Q: The target is a transcription regulator AsnC/Lrp ligand binding domain-containing protein from a Candidatus Lokiarchaeota archaeon: MTVKALIFCKIFHSSTKRVVEQFNQISEIRKVFSLTGDYDILCEVQVENTEMLYKVFSEKIDPIEGIAKTNTHVIMKSWEK

The starting antibody Fv, numbered sequentially along its heavy (HC) and light (LC) chains, is: VH: QVQLQQWGAGLLKPSETLSLTCAVYGGSLSGRLWSWIRQPPGKGLEWIGEIDHSGDTNYNPSLKSRVTMSVDTSKNQFSLKVSSVTAADTAVYFCARLGSGPVAIDVWGKGTTVTVSS VL: QSVLTQPPSASGTPGQRVSISCSGSSSIIRDHDVWWYQQLPGTAPKLLIFNNAMRPSGVPDRFSGSKSGTSASLAISGLRSEDEADYYCAADLISEDLIVFGTGTKVTVL

Computed backbone of the complex, before any changes:
């Protein structure tokens, strides 16, 4: 059983390319999207459990300079066509 | 590893300007947001505002007209000024860091007690 | 002003479970990550829970956070005397560029 989450990121000006390059080195980050609106980047993360989600945040995402704020939603259910 | 040291004048008269400084050790100002929070005696926490290394700010609307924050990147410091103080500005003032991965205010200074005489 | 309301106090005996609610207008808790802070007397607040329910390293698992609709809750199971402190919820209202703290709850261990 896996946990999926969406991480909405505000990125400091001029940091987007570097931050996306660092996100691409993180295997738990499965998709990265550039957005319009209040957030700049959206990440889809997949991990084994919520403890591992904390580790991805604290060990892999937090060291990245240029991320101003994040807002995270755990995916409860998905519908695909 | 990030540590914050803060200082400034602790006793003010009404109408004076409060001025506090926070030094960042074990990390850089760049790439993060830095906040000031205050706590009046026996009361709760009030967020004052945040600043980034370029000097871009967001202030609590209730205080915005009297608050100015600034950065000094050469000293790795950020500062708070609150103009036209009254007894209502008496509080412990904390500087703090907003973490970016696990988003929360996660590193706090020890606090500076500011008293505005009546 | 603060739009996150907490009960002013809560109490229990050692070993009991204590819950603290945090509520606000309908969009605040629903749409934003909730933080919880513990403040021991004379000290700066300490991050206890972030992202609604996650514990930083070193925070005991007897502290748990949850959120339902427009309300968030902190639970302390197995209450201990060292848990006597003030507790604050908080939220980063990112679309408004504003961080809000709750009104605070004093927990007393009887």
């Amino acid at each position: 059983m896996t946990v999926k989450a969406l991480i909405f990121c505000k990125i400091f000006h001029s940091s987007t390319k570097r931050v996306v390059e660092q996100f691409n080195q993180i295997s738990e980050i499965r998709k990265v999207f550039s957005l319009t609106g209040d957030y700049d980047i959206l990440c889809e993360v997949q991990v084994e459990n919520t403890e591992m989600l904390y580790k991805v945040f604290s060990e892999k995402i937090d060291p990245i300079e240029g991320i101003a704020k994040t807002n995270t939603h755990v995916i409860m259910k998905s519908w695909e066509k | 590893q990030v540590q914050l040291q803060q200082w400034g004048a602790g006793l003010l008269k009404p109408s004076e300007t409060l001025s506090l400084t926070c030094a960042v050790y074990g990390g850089s100002l760049s790439g993060r947001l830095w906040s000031w929070i205050r706590q009046p005696p026996g009361k709760g926490l009030e967020w004052i505002g945040e600043i980034d290394h370029s000097g871009d700010t967001n202030y609590n609307p209730s205080l915005k007209s009297r608050v100015t924050m600034s950065v000094d990147t050469s000293k790795n410091q950020f500062s708070l000024k609150v103009s036209s103080v009254t007894a209502a500005d008496t509080a412990v003032y904390f500087c703090a860091r907003l973490g970016s991965g696990p988003v929360a205010i996660d590193v706090w200074g020890k606090g500076t007690t500011v008293t505005v005489s009546s | 002003q603060s739009v996150l309301t907490q009960p002013p106090s809560a109490s229990g005996t050692p070993g009991q479970r204590v819950s603290i609610s945090c509520s606000g207008s309908s969009s605040i808790i629903r749409d934003h990550d909730v933080w919880w802070y513990q403040q021991l007397p004379g000290t700066a607040p300490k991050l206890l829970i972030f992202n609604n329910a996650m514990r930083p390293s070193g925070v005991p698992d007897r502290f748990s956070g949850s959120k339902s609709g427009t309300s968030a809750s902190l639970a302390i199971s197995g209450l201990r005397s060292e848990d006597e402190a003030d507790y604050y919820c908080a939220a980063d209202l990112i679309s408004e560029d504003l961080i809000v703290f709750g009104t605070g709850t004093k927990v007393t261990v009887l």

A: All the structures and binding outcomes here are computed predictions, not measurements.

Q: Is the HC Glu50→Lys/LC Arg55→Asp variant predicted to bind more or less avidly than the starting design?

A: Less avidly, so the starting design remains the parent, the best design so far. HC Glu50 forms a salt bridge with target Lys69, while LC Arg55 only grazes target Tyr54. A lysine facing Lys69 plausibly turns attraction into repulsion, but the variant cannot be placed reliably on the target, and neither replacement is tested alone.

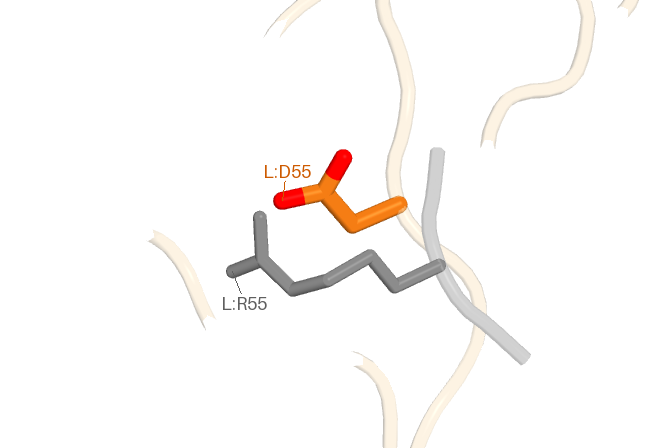
LC Arg55→Asp, with the old side chain gray and the new one orange; target residues, blue in close-ups, are too distant to appear here. Dashes in these pictures mark polar contacts in a single prediction; a bond that most other predictions lack is treated as absent in the text.

Q: Does HC Pro102→Leu/Val103→Asn improve predicted binding?

A: Yes, greatly, and this variant becomes the parent. In CDR-H3, Pro102 rests against target Phe57 and Asp62, whereas leucine lies against target Tyr54, Phe57 and Ser58. HC Asn103 keeps valine's contacts with target Lys69 and Thr70 and adds a hydrogen bond to the Thr70 backbone, as does HC Ser100. LC Asp31 and Asp33 lose their hydrogen bonds to the target. Leucine probably suits the aromatic helix face and asparagine the polar strand backbone, but their contributions cannot be separated.

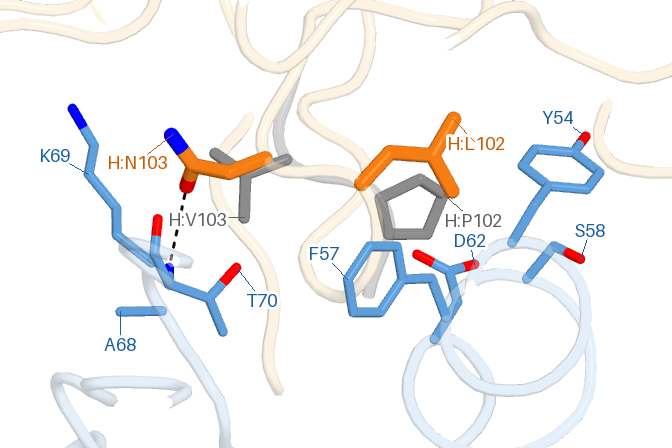
HC Pro102→Leu/Val103→Asn, with target Tyr54, Phe57, Ser58, Asp62, Lys69 and Thr70.

Q: Does HC Leu33→Asn reduce the modelled affinity?

A: No, it stays about the same, and the parent is kept. In CDR-H1, leucine touches target Phe12, Ala68 and Lys69. Asparagine instead hydrogen-bonds to the Ala68 backbone, which may make up for the lost packing.

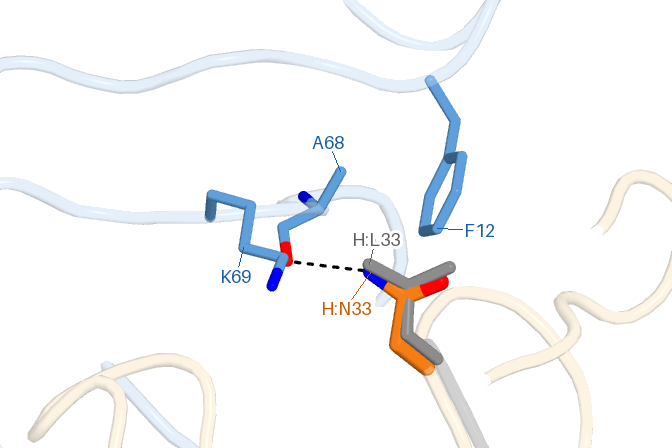
HC Leu33→Asn, with target Phe12, Ala68 and Lys69.

Q: Does LC Met54→Phe compromise predicted binding relative to the parent?

A: No, it is an improvement, and it is carried forward. In CDR-L2, methionine lies against target Leu53, Tyr54 and Phe57. Phenylalanine meets target Thr50 and Val74 instead, and LC Ile94 gains contact with target Asn71. The large nonpolar ring seems to fit this neighboring patch well.

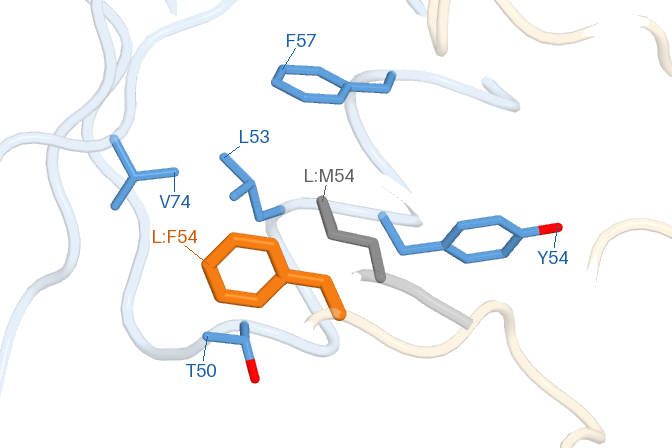
LC Met54→Phe, with target Thr50, Leu53, Tyr54, Phe57 and Val74.

Q: Is HC Ser30→Tyr expected to loosen the binder's hold?

A: No, the expected hold is essentially unaffected, and the parent stays. Serine and tyrosine both merely brush target Glu65, so the added ring finds little to engage from this part of CDR-H1.

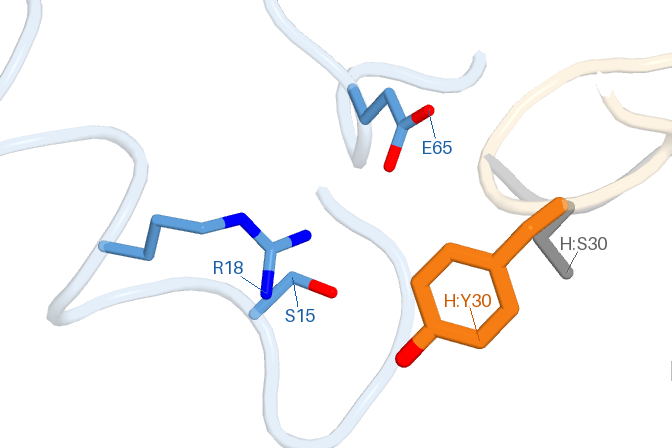
HC Ser30→Tyr, with target Ser15, Arg18 and Glu65.

Q: What outcome is predicted for LC Phe54→His?

A: A decline, so phenylalanine stays. Histidine still meets target Thr50 but loses target Val74. Its smaller, more polar ring is probably a poorer partner for valine's hydrophobic side chain.

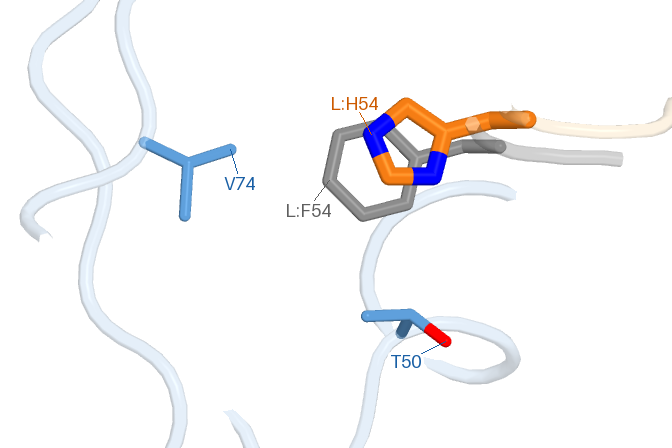
LC Phe54→His, with target Thr50 and Val74.

Q: Is the HC Ser100→Leu variant predicted to bind more or less avidly than the parent?

A: Far less avidly, and it is dropped. This CDR-H3 serine sits against target Ile67 and makes backbone hydrogen bonds with target Asp62 and Thr70. Leucine keeps the Ile67 and Asp62 contacts but only presses against Thr70. Although HC Gly101 gains hydrogen bonds, HC Gly31 loses its bond to target Gly66, and HC Leu33 comes away from target Phe12 and Ala68. The extra bulk may disturb how the neighboring loops sit.

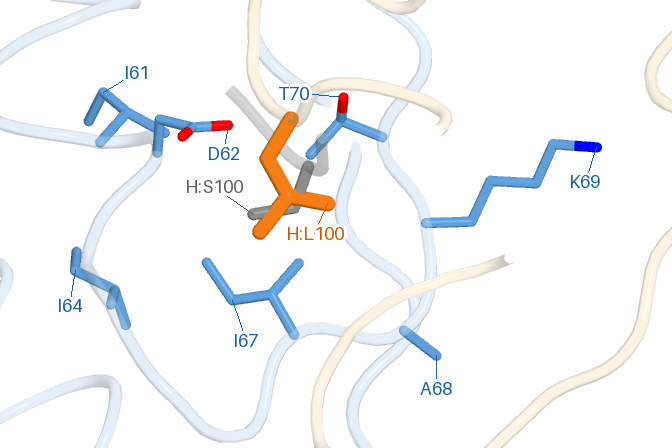
HC Ser100→Leu, with target Asp62, Ile67, Ala68, Lys69 and Thr70.

Q: Does HC Ser30→Ala improve computed binding?

A: No, it is roughly neutral, and the parent is unchanged. Alanine skims target Glu65 just as serine and tyrosine do, which suggests that side-chain size matters little here.

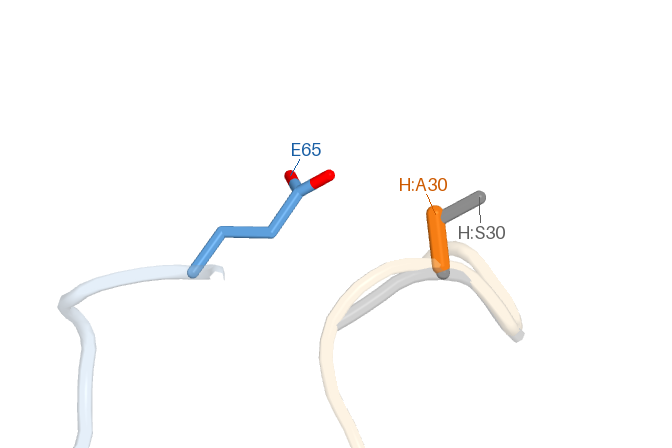
HC Ser30→Ala, with target Glu65.

Q: Does LC Phe54→Thr reduce the predicted affinity?

A: Yes, it does, so the parent keeps phenylalanine. The ring's contacts with target Thr50 and Val74 disappear, and threonine makes no lasting contact of its own. It is probably too short to reach the patch.

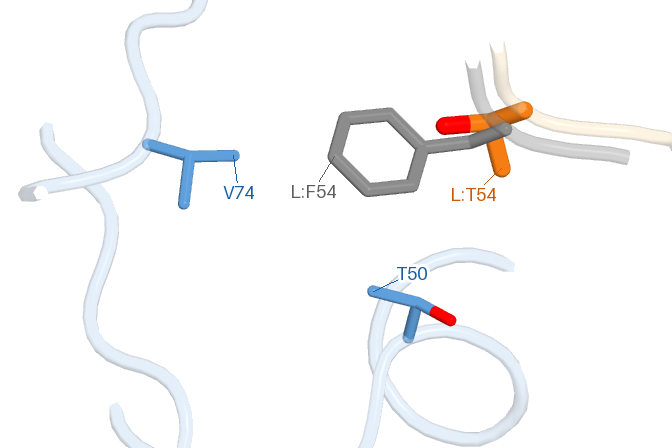
LC Phe54→Thr, with target Thr50 and Val74.

Q: Does HC Asp52→Ser/Gly99→Glu compromise modelled binding?

A: No, it about matches the parent, which stays. In CDR-H2, serine touches target Phe12 as aspartate does. In CDR-H3, Gly99 hardly reaches target Asp62, while glutamate lies against it, bringing like charges together. The backbone hydrogen bond from HC Gly101 moves from target Asp62 to Thr70. The contacts do not explain why the charge clash carries no evident cost.

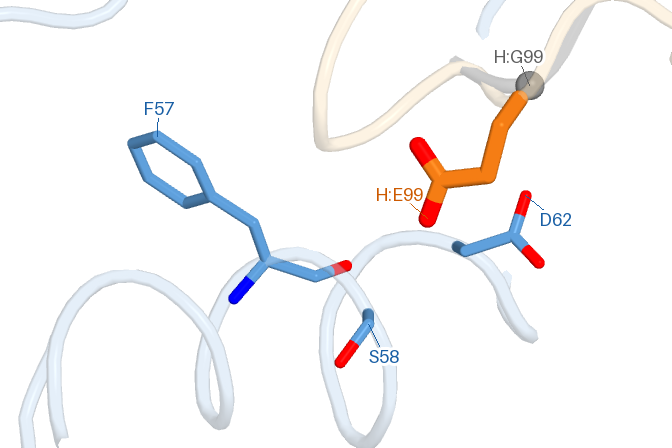
HC Gly99→Glu, with target Phe57, Ser58 and Asp62.

Q: Is LC Phe50→Arg expected to weaken the hold on the target?

A: Yes, the expected hold is much weaker, and the variant is set aside. This framework phenylalanine nestles against target Tyr54 and Phe57. Arginine gives that up for a salt bridge with target Asp62, which loses its salt bridges to HC Arg32 and Arg97 and its hydrogen bond to HC Ser100. The new charge appears to displace existing partners while sacrificing aromatic packing.

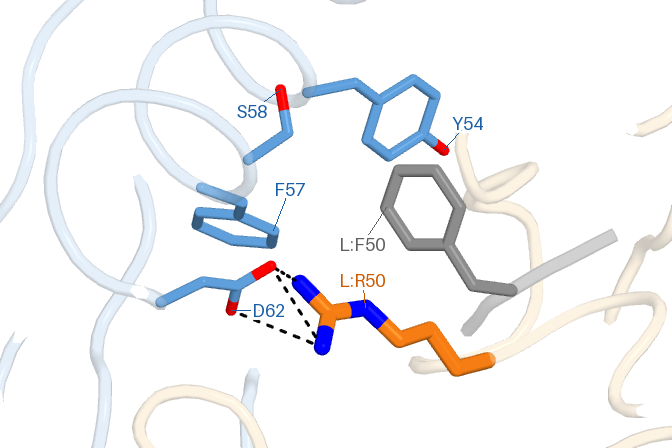
LC Phe50→Arg, with target Tyr54, Phe57, Ser58 and Asp62.

Q: What do the predictions anticipate for HC Asp52→Tyr?

A: Essentially no change, so the parent stands. Tyrosine contacts target Phe12, as aspartate and serine do, and HC Gly101 again switches its hydrogen bond from target Asp62 to Thr70. An aromatic partner for Phe12 brings no apparent advantage here.

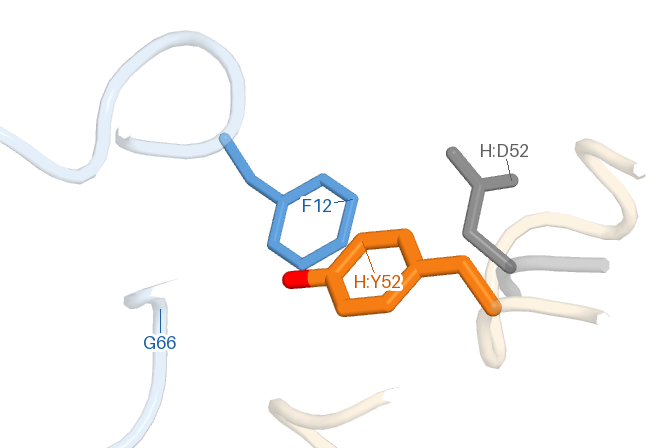
HC Asp52→Tyr, with target Phe12 and Gly66.

Q: Is the LC Asp92→Ile variant computed to bind more or less avidly than the parent?

A: Far less avidly, so aspartate is retained. From CDR-L3 it lies against target Lys69 and forms a salt bridge with it, whereas isoleucine has no stable target contact. LC Ile94 also loses touch with that lysine. LC Asp97 picks up a salt bridge to Lys69 without rescuing the variant, suggesting that the placement of the negative charge matters.

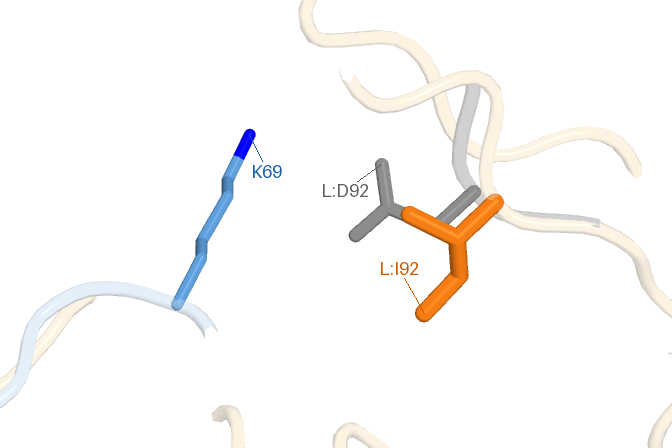
LC Asp92→Ile, with target Lys69.

Q: Does HC Thr57→Ala/LC His32→Asn improve predicted binding?

A: No, it is about neutral, and neither replacement is kept. These positions lie in CDR-H2 and CDR-L1, but neither makes a persistent target contact before or after, which probably explains the result.

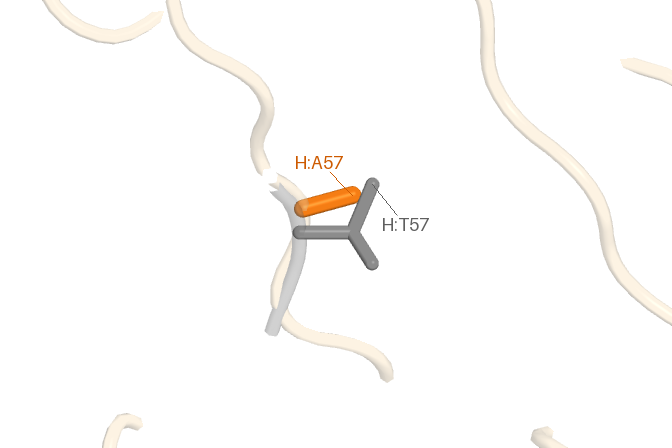
HC Thr57→Ala, with no target residue near enough to be drawn.

Q: Does HC Gly31→Leu reduce the computed affinity?

A: No, it leaves it much as it is, and the parent remains. This CDR-H1 glycine shares a backbone-to-backbone hydrogen bond with target Gly66. Leucine replaces that with packing against target Phe12, Glu65 and Gly66, and HC His53 also reaches Phe12. The exchange seems to be an even one.

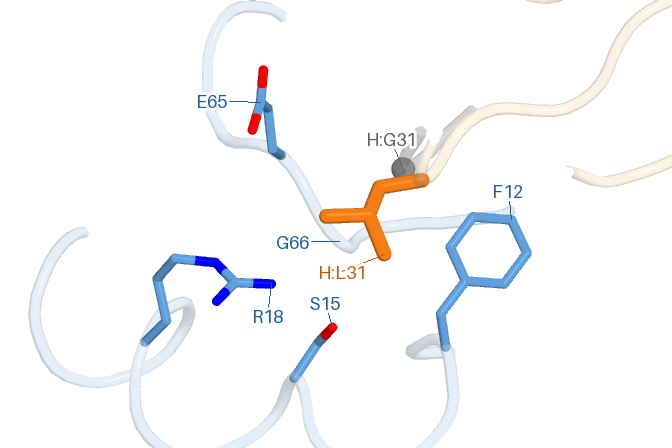
HC Gly31→Leu, with target Phe12, Glu65 and Gly66.

Q: Does HC Leu102→Trp/LC Phe50→Met compromise predicted binding relative to the parent?

A: Yes, severely, and the parent is kept. Both original residues lie against target Tyr54 and Phe57. Tryptophan may crowd that shared site while methionine removes an aromatic partner, but no dependable bound structure emerges, and neither replacement can be blamed alone.

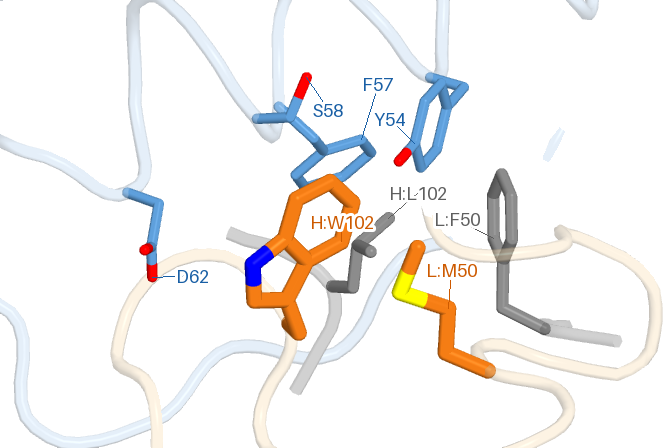
HC Leu102→Trp/LC Phe50→Met, with target Tyr54, Phe57, Ser58 and Asp62.

Q: Which design is best overall?

A: The one carrying HC Pro102→Leu/Val103→Asn and LC Met54→Phe. It is predicted to bind far better than the starting design, with a confidently modelled interface. Its sequence is: VH: QVQLQQWGAGLLKPSETLSLTCAVYGGSLSGRLWSWIRQPPGKGLEWIGEIDHSGDTNYNPSLKSRVTMSVDTSKNQFSLKVSSVTAADTAVYFCARLGSGLNAIDVWGKGTTVTVSS VL: QSVLTQPPSASGTPGQRVSISCSGSSSIIRDHDVWWYQQLPGTAPKLLIFNNAFRPSGVPDRFSGSKSGTSASLAISGLRSEDEADYYCAADLISEDLIVFGTGTKVTVL

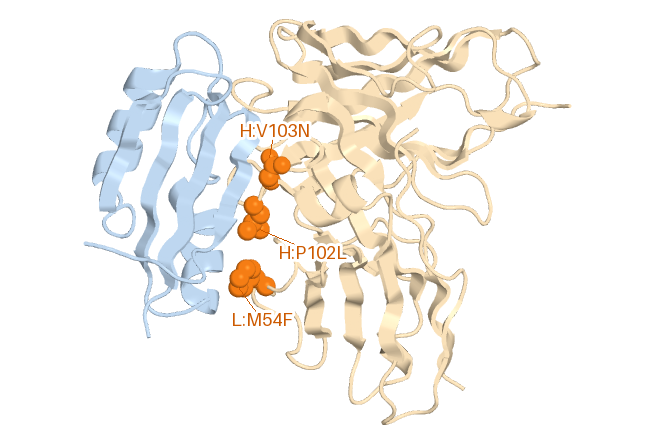
The whole final complex, with the target pale blue, the binder pale orange and the side chains that differ from the start as orange spheres.

Q: What does this target want from a binder?

A: The predictions favor hydrophobic side chains against target Tyr54 and Phe57, supplied by HC Leu102 and LC Phe50. At LC position 54 they favor a large nonpolar ring reaching target Thr50 and Val74, with phenylalanine ahead of methionine, histidine and threonine.

Along the target's strand, they favor polar partners: a small HC Ser100 and HC Asn103 hydrogen-bond with target Thr70, though the asparagine's benefit is seen only together with HC Leu102. Target Lys69 pairs with acidic LC Asp92 and HC Glu50, the evidence being clearer for Asp92. Target Asp62 is already served by HC Arg32, HC Arg97 and the CDR-H3 backbone.

HC positions 30, 31, 33 and 52 accept the replacements tried without predicted gain. The changes to avoid are extra bulk at HC 100, loss of the acid at LC 92 and a positive charge at LC 50. On the less certain evidence of paired replacements, the predictions also disfavor lysine at HC 50 with aspartate at LC 55, and tryptophan at HC 102 with methionine at LC 50.